The target was the phosphohistidine phosphatase SixA from Mucilaginibacter.

Target sequence: MKKLLLIRHAKAAHETNTGDFARPLKHSGEKDALELAKRLVSKDMVPQTVFSSPALRAKTTASIITEHLKLHEASYIEAVYEASDPTLLQIINQLPDQFDFIALTGHNPGLSTITTYLTGKYCSLPTSGAVLINFDTESWGLISAVTGDISWVSDPD

Starting minibinder sequence: MYTKEDRKEIMKFHYKFIKKEFSGLDKGALKQLIIPLKVKLDKYLAENPGKSVEDAKNFIKSLP

The two are predicted to dock like this:
Amino acid sequence: MKKLLLIRHAKAAHETNTGDFARPLKHSGEKDALELAKRLVSKDMVPQTVFSSPALRAKTTASIITEHLKLHEASYIEAVYEASDPTLLQIINQLPDQFDFIALTGHNPGLSTITTYLTGKYCSLPTSGAVLINFDTESWGLISAVTGDISWVSDPD
Amino acid sequence: MYTKEDRKEIMKFHYKFIKKEFSGLDKGALKQLIIPLKVKLDKYLAENPGKSVEDAKNFIKSLP
């Protein structure tokens, strides 16, 4: 059994002259990420490790979550930054098999599109939104189209 | 058309078959072998919606 928690970064400030990569979270986004982290604890949905896009908004979202969940710092994967769903599939297939429950913090539309691809269920992730997908498999390398089941979606409100 | 349950069964078979055929490989090496074969299998499933689960298993056995 493999469990994948996909997390869309929290609400970010508008792009300025520093560029998209460096867009920080809004204060409201920081609060939302903390509320997501609290929800994960209350639901006993604590991943073994967290991977994230290195973009500031994703990194900060991941940091808020790992700190609250008392996990080590997230591992950053450059390719997750604004990744398409085919790129996300390649990344997911390369995830370390020693972990059975992994979270990945990234961006839309890729996260919403890969969720639909993996489960056959339409799912549009809002900022700070998360979806938990279960796979009846022994390796991340075997994750493919319509092999996953959604077991939890963060509060749609 | 292959159902979600068909796909799960096919992928479980794929893993067991490759693991048995290459029993000397560690998990990391086995994974690197499986991923490109899974790409071929995914293409087969997409292109052959009228074939059975047994046909898909036979396709897996035919891969080099």

Every structure and every effect on binding described here was predicted by computation, not measured.

Round 1 applied p.Lys4Glu/p.Lys12Gly/p.Ile35Phe to the starting binder, the first baseline. In helix 1, Lys4 had touched target Val146, hydrogen-bonded to the Thr119 and Gly148 backbones and formed a salt bridge with Asp149, while binder Lys12 paired with target Asp136. In helix 2, Ile35 had rested on target Asn93 and Gly141. The variant ranked far worse and could not be placed reliably. Lost salt bridges, a helix-weakening glycine and a bulky ring may each have contributed.

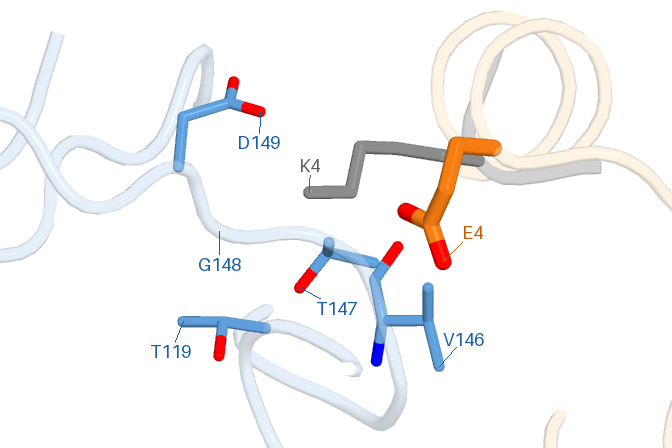
The p.Lys4Glu swap near target Thr119, Val146 and Asp149, with the old side chain gray, the new one orange and target residues blue. These views use one predicted model apiece and draw its polar contacts as dashes; the text goes by what most predictions agree on, which may be fewer bonds.

Round 2 tested p.Lys38Asp in helix 2, where the lysine had lain against target Gly141 and Leu142. The modelled interaction became much weaker, and no dependable binding orientation emerged. Aspartate reverses the charge and lacks lysine's long aliphatic stem, so it probably could not cover this stretch of target loop.

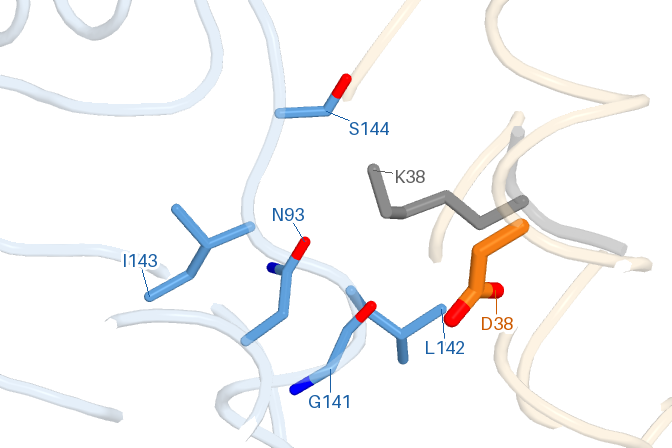
The p.Lys38Asp swap beside target Asn93, Gly141, Leu142 and Ile143.

In round 3, p.Ile34Thr replaced a helix 2 residue that had leaned on target Leu142. The predicted effect was negative, and the binder's placement became uncertain. Threonine keeps isoleucine's branched shape but is smaller and more polar, which likely made it a poorer partner for leucine.

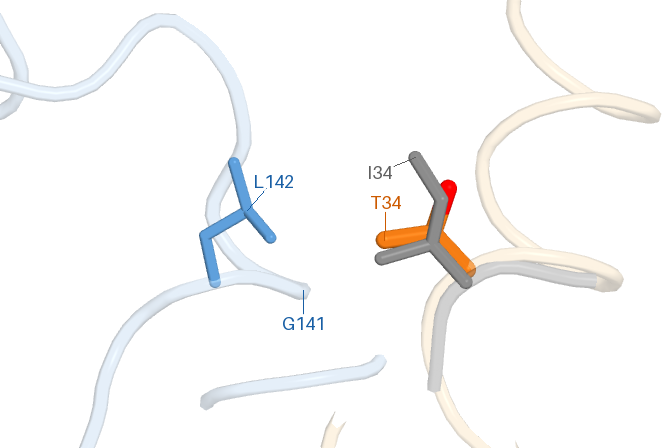
The p.Ile34Thr swap with target Gly141 and Leu142.

Round 4 introduced p.Asp42Tyr farther along helix 2, where the aspartate had hydrogen-bonded to target Ser144. The swap was computed to be highly unfavorable. No trustworthy complex was obtained, but a large aromatic side chain would plausibly struggle to reproduce a bond made by a short carboxylate.

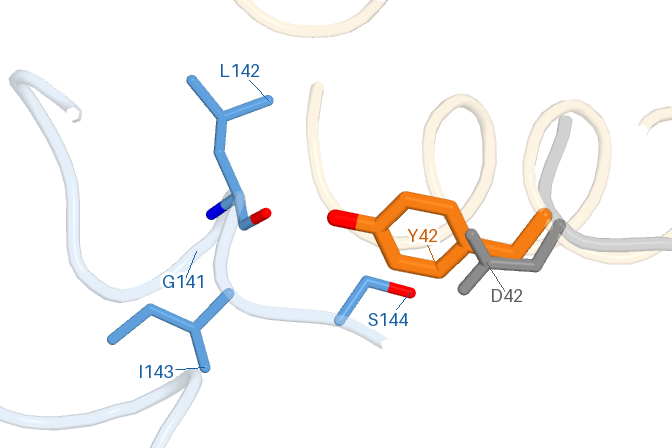
The p.Asp42Tyr swap alongside target Gly141 through Ser144.

Round 5 made the swap p.Lys27Ala at a helix 2 position with no consistent target contact. The design ranked better and became the baseline. Ala27 also stayed off the target, and binder Lys31 lost its hydrogen bond to the backbone of target Gln94. The contacts did not explain the gain, although alanine's preference for helices may have helped.

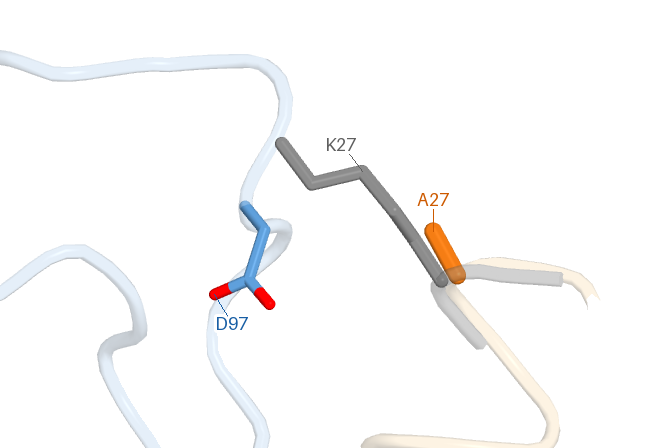
The p.Lys27Ala swap shown with target Asp97.

Round 6 combined p.Arg7Ile/p.Lys8Asn/p.Lys38Tyr. In helix 1, Arg7 had touched target Val146 and Lys8 had paired with target Asp149. Binder Lys38 lay on target Gly141 and Leu142 and, in this baseline, also bonded to the Ile143 backbone. The predicted effect was strongly negative, leaving no credible arrangement of the complex. Losing Lys38 was a plausible cause, as in round 2, but its share could not be separated.

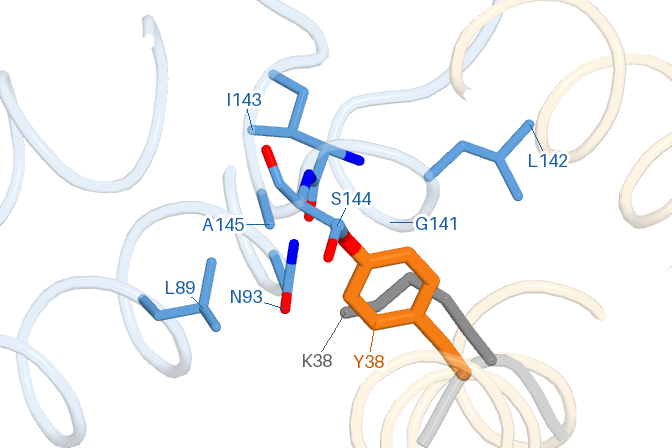
The p.Lys38Tyr swap among target Asn93, Gly141, Leu142 and Ile143.

Round 7 tried p.Tyr15Lys/p.Lys31Phe/p.Ile34Tyr. Tyr15 in helix 1 had contacted target Glu138 and shared target Leu142 with binder Ile34. Lys31 in helix 2 had touched target Gln94, bonded to the Asn93 and Leu95 backbones and formed a salt bridge with Asp97. The modelled interaction weakened greatly, and the new contacts could not be assigned. Phenylalanine can make none of lysine's polar bonds, and the other swaps may have disturbed packing around target Leu142.

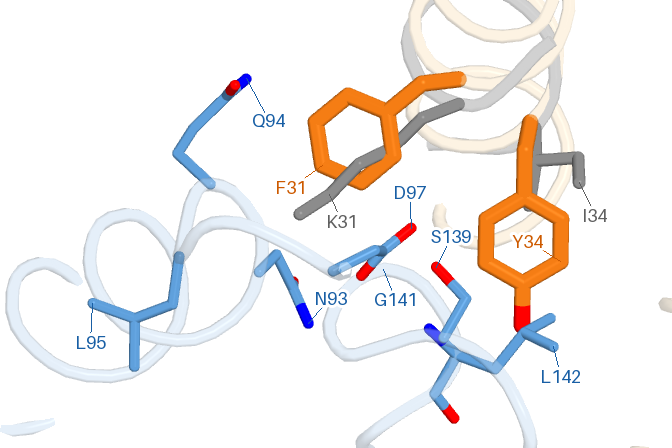
The p.Lys31Phe/p.Ile34Tyr swaps with target Asn93, Leu95, Asp97 and Leu142.

In round 8, p.Tyr2Lys/p.Arg7Lys/p.Lys31Glu changed a loop tyrosine without a regular partner, the arginine on target Val146 and the lysine paired with target Asp97. This design ranked far below the baseline and had no well-defined placement. Glutamate at binder position 31 would be expected to repel that aspartate and could not donate hydrogen bonds to the nearby backbone, though it was not tested alone.

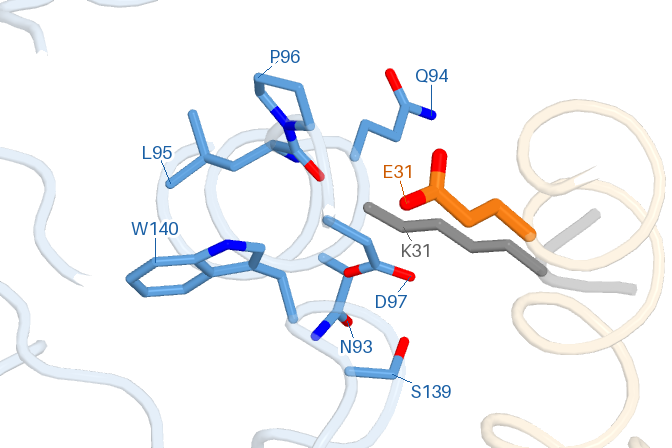
The p.Lys31Glu swap near target Asn93, Gln94, Leu95 and Asp97.

Round 9 examined p.Met11Leu in helix 1, where methionine had only grazed target Leu142, Ser144 and Thr147. The swap was computed to be unfavorable. Leu11 settled against target Thr147 and binder Lys38 gained packing with target Ile143, while binder Lys12 lost its packing with target Asp136. These mixed changes offered no clear reason for the decline.

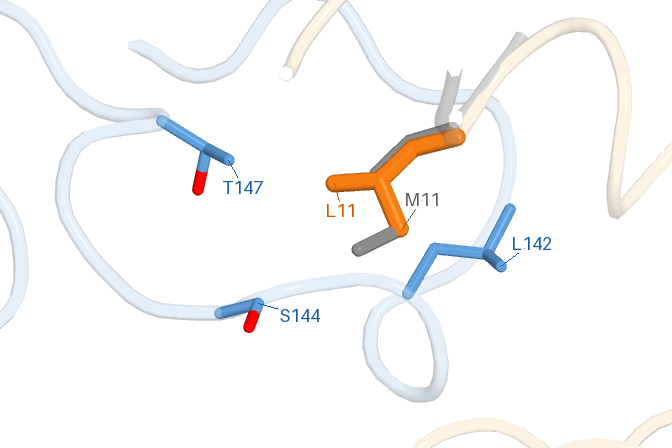
The p.Met11Leu swap facing target Leu142, Ser144 and Thr147.

Round 10 applied p.Met11Leu/p.Ser23Pro/p.Pro36Ala, replacing the same lightly engaged methionine together with a loop serine and a helix 2 proline, neither of which had a lasting target contact. The modelled interaction became much stronger, and all three swaps entered the baseline. Leu11 now lay against target Ser144, while Pro23 and Ala36 stayed out of the interface. Binder Lys38 gained a hydrogen bond to target Asn93, and binder Lys4 gained packing with target Asp149 but lost its bond to Thr119. Binder Lys8 lost its salt bridge, and Lys12 its packing with target Asp136.

Because p.Met11Leu alone had ranked worse, the gain depended on one or both of the other swaps. Removing a proline from a helix and placing one in a loop may have stabilized a fold suited to the target.

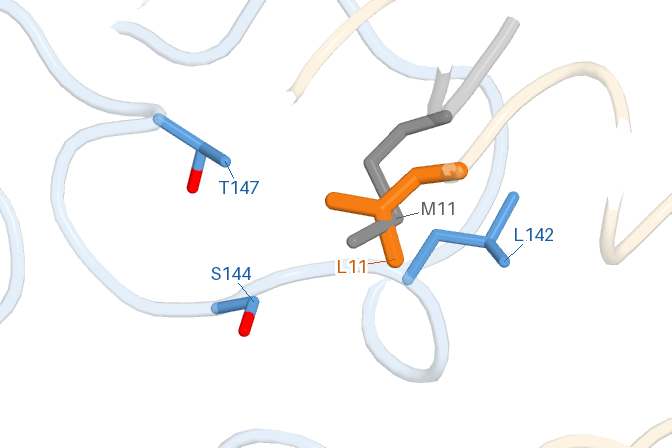
Binder position 11 in the p.Met11Leu swap, with target Leu142, Ser144 and Thr147.

Round 11 tested p.Arg7Lys/p.Leu11Val/p.Tyr15Ala along helix 1. Arg7 had covered target Ala145 and Val146, Leu11 had met target Ser144, and Tyr15 had met target Leu142. The result ranked far worse. Lys7 kept only target Val146, while Val11 and Ala15 both touched target Leu142. Binder Lys4 and Lys8 regained their bonds to target Thr119 and Asp149, respectively, but these apparently could not offset the thinner packing of smaller side chains.

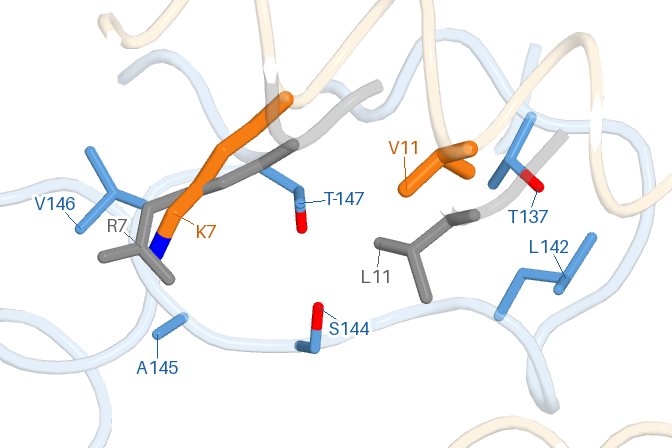
The p.Arg7Lys/p.Leu11Val swaps with target Leu142, Ser144, Ala145 and Val146.

Round 12 introduced p.Lys8Arg/p.Leu11Ser/p.Asp42Thr. Lys8 had only brushed target Asp136 and Asp149, whereas binder Leu11 and Asp42 had both engaged target Ser144. The combination was computed to be very unfavorable and gave no reliable complex. Removing a nonpolar contact and a carboxylate from the same target serine was a likely, though unisolated, cause.

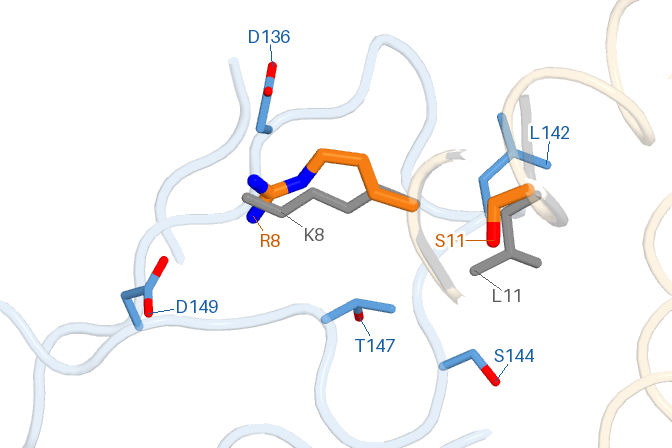
The p.Lys8Arg/p.Leu11Ser swaps near target Asp136, Ser144 and Asp149.

In round 13, p.Gln32Phe replaced the helix 2 glutamine that had hydrogen-bonded to target Gln94. The predicted effect was large and negative. Phe32 found no stable partner on the target. Since an amide can donate and accept hydrogen bonds and a phenyl ring offers no equivalent, the lost polar pairing probably accounted for the drop.

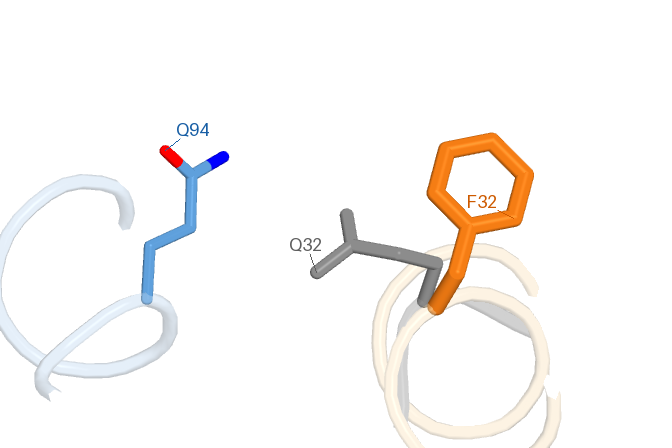
The p.Gln32Phe swap opposite target Gln94.

Round 14 combined p.Lys4Val/p.Arg7Val/p.Lys12Tyr. Lys4 had engaged target Val146, Gly148 and Asp149, and binder Arg7 had lain over target Ala145 and Val146, while binder Lys12 had no persistent contact. The modelled interaction was far weaker, with the binder's position unresolved. Valines are short and poor helix formers, so they may have cost helix 1 both reach and stability.

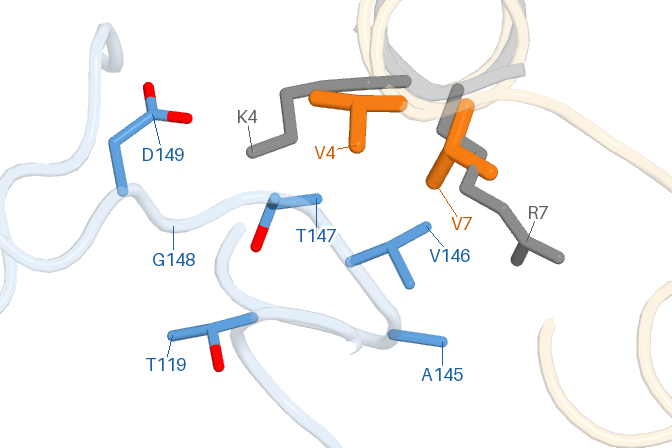
The p.Lys4Val/p.Arg7Val swaps beside target Ala145, Val146, Gly148 and Asp149.

Round 15 tried p.Lys4Gly/p.Lys8Arg/p.Leu11His. These replaced, in order, the lysine on target Val146, Gly148 and Asp149, the lysine skimming target Asp136 and Asp149, and the leucine on target Ser144. The variant ranked much worse. Gly4 scarcely reached target Val146, Arg8 touched target Thr147 and paired with Asp149, and His11 stayed on target Ser144. Binder Lys12 gained a salt bridge to target Asp136, while binder Lys38 lost target Gly141. The new charge pairs seemingly did not compensate for glycine's flexibility and missing side chain, or for a more polar position 11.

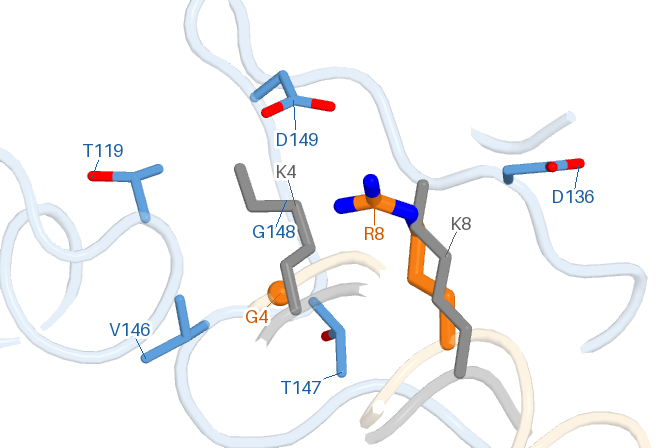
The p.Lys4Gly/p.Lys8Arg swaps with target Asp136, Val146, Thr147 and Asp149.

Round 16 applied p.His14Met/p.Tyr15Val/p.Asp42Trp. In helix 1, His14 had made marginal contact with target Leu142 and Tyr15 had rested on it, while Asp42 bonded to target Ser144. The swaps were computed to be strongly unfavorable, and no convincing placement was found. The bulky ring at binder position 42 recalled round 4, although the helix 1 changes could also have mattered.

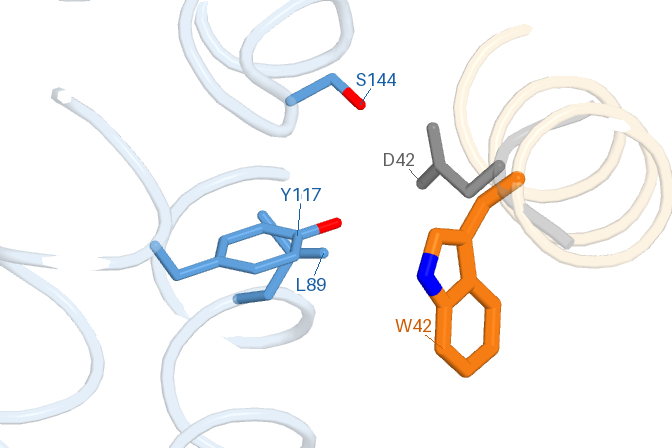
The p.Asp42Trp swap near target Leu89, Tyr117 and Ser144.

Round 17 tested p.Lys4Met/p.Lys12Arg/p.Tyr15His. Lys4 had touched target Val146 and made polar bonds to Gly148 and Asp149. Binder Lys12 had lacked a regular partner, and Tyr15 had contacted target Leu142. The predicted effect was positive, and this design became the baseline. Met4 gave up the polar bonds but kept target Val146, Arg12 formed a salt bridge with target Asp136, and His15 retained target Leu142. Arginine's reach may have added a useful charge pair while the other swaps preserved packing, but none was tested separately.

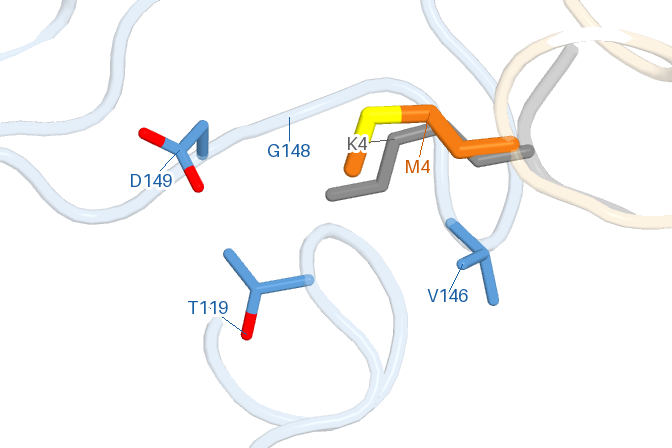
The p.Lys4Met swap with target Thr119, Val146, Gly148 and Asp149.

In round 18, p.Leu11Tyr/p.Ile34Leu/p.Ile35Glu altered three nonpolar contacts: Leu11 with target Ser144, Ile34 with target Leu142, and Ile35 with target Asn93 and Gly141. The modelled interaction weakened sharply, and the geometry was too uncertain to read. Burying a charge against the target glycine could have been costly, as could the changed shapes at the other two positions.

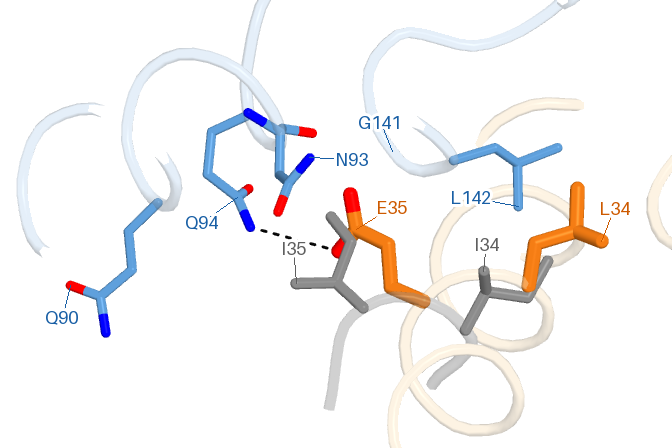
The p.Ile34Leu/p.Ile35Glu swaps beside target Asn93, Gln94, Gly141 and Leu142.

Round 19 introduced p.Lys8Arg/p.Gln32Lys/p.Ile35Leu. In this baseline Lys8 had touched target Asp136, Gln32 had bonded to target Gln94, and Ile35 had sat on target Asn93 and Gly141. The design ranked far worse. Arg8 kept the same partner and Leu35 added target Gln94, but Lys32 held no consistent contact. Binder Leu11 gained target Leu142, and binder Arg12 bonded to the backbone of target Asp136. Binder Lys31 and Lys38 lost packing with target Asp97 and Leu142, respectively. As in round 13, losing the glutamine's hydrogen bond was a plausible cause.

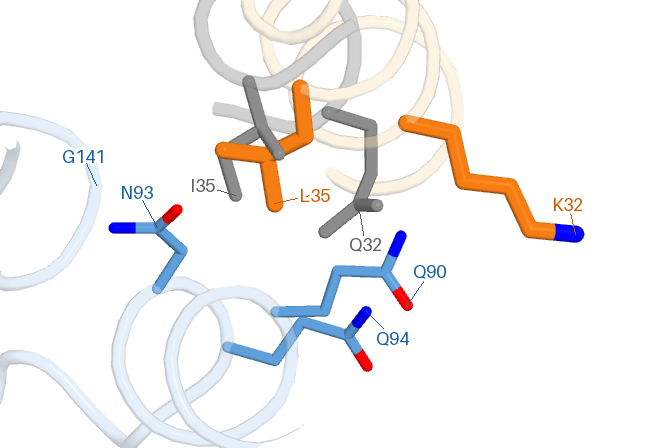
The p.Gln32Lys/p.Ile35Leu swaps with target Gln90, Asn93, Gln94 and Gly141.

The best design overall came from round 17 and ranked far better than the start, with a confidently predicted interface. It carried p.Lys4Met/p.Met11Leu/p.Lys12Arg/p.Tyr15His/p.Ser23Pro/p.Lys27Ala/p.Pro36Ala.

Final binder sequence: MYTMEDRKEILRFHHKFIKKEFPGLDAGALKQLIIALKVKLDKYLAENPGKSVEDAKNFIKSLP

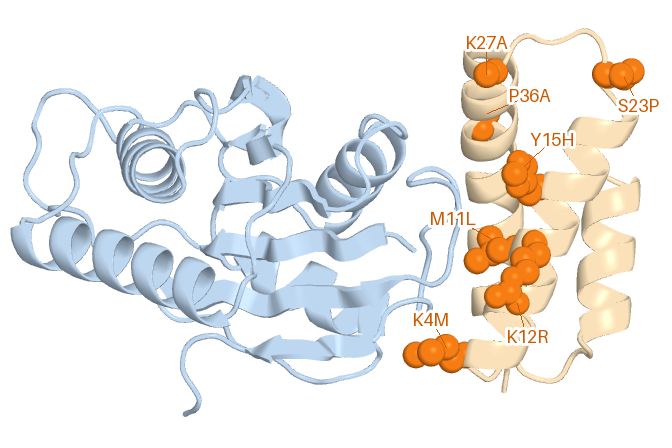
The whole final complex, with the target pale blue, the binder pale orange and side chains that differ from the start as orange spheres.

Taken together, the predictions favored a binder whose two contacting helices converged on the target loop around Leu142. On helix 2, single swaps supported a long, positive Lys38 along target Gly141 to Ile143, a hydrophobic Ile34 on target Leu142, and hydrogen bonds from Gln32 to target Gln94 and from Asp42 to target Ser144. A positive Lys31 at target Asp97 and a nonpolar Ile35 over target Asn93 and Gly141 were also retained, though tested only in combinations.

On helix 1, the favored design placed long side chains at positions 4 and 7 against target Val146, leucine at 11 on target Ser144, a ring at 15 on target Leu142, and positive residues at 8 and 12 near target Asp136. The leucine was carried forward only alongside binder Pro23 and Ala36, which, like Ala27, lay outside the contacts. The predictions disfavored aspartate at binder position 38, threonine at 34 and aromatic residues at 32 or 42, as well as combinations that shortened helix 1's contacting side chains or put glutamate at 4, 31 or 35.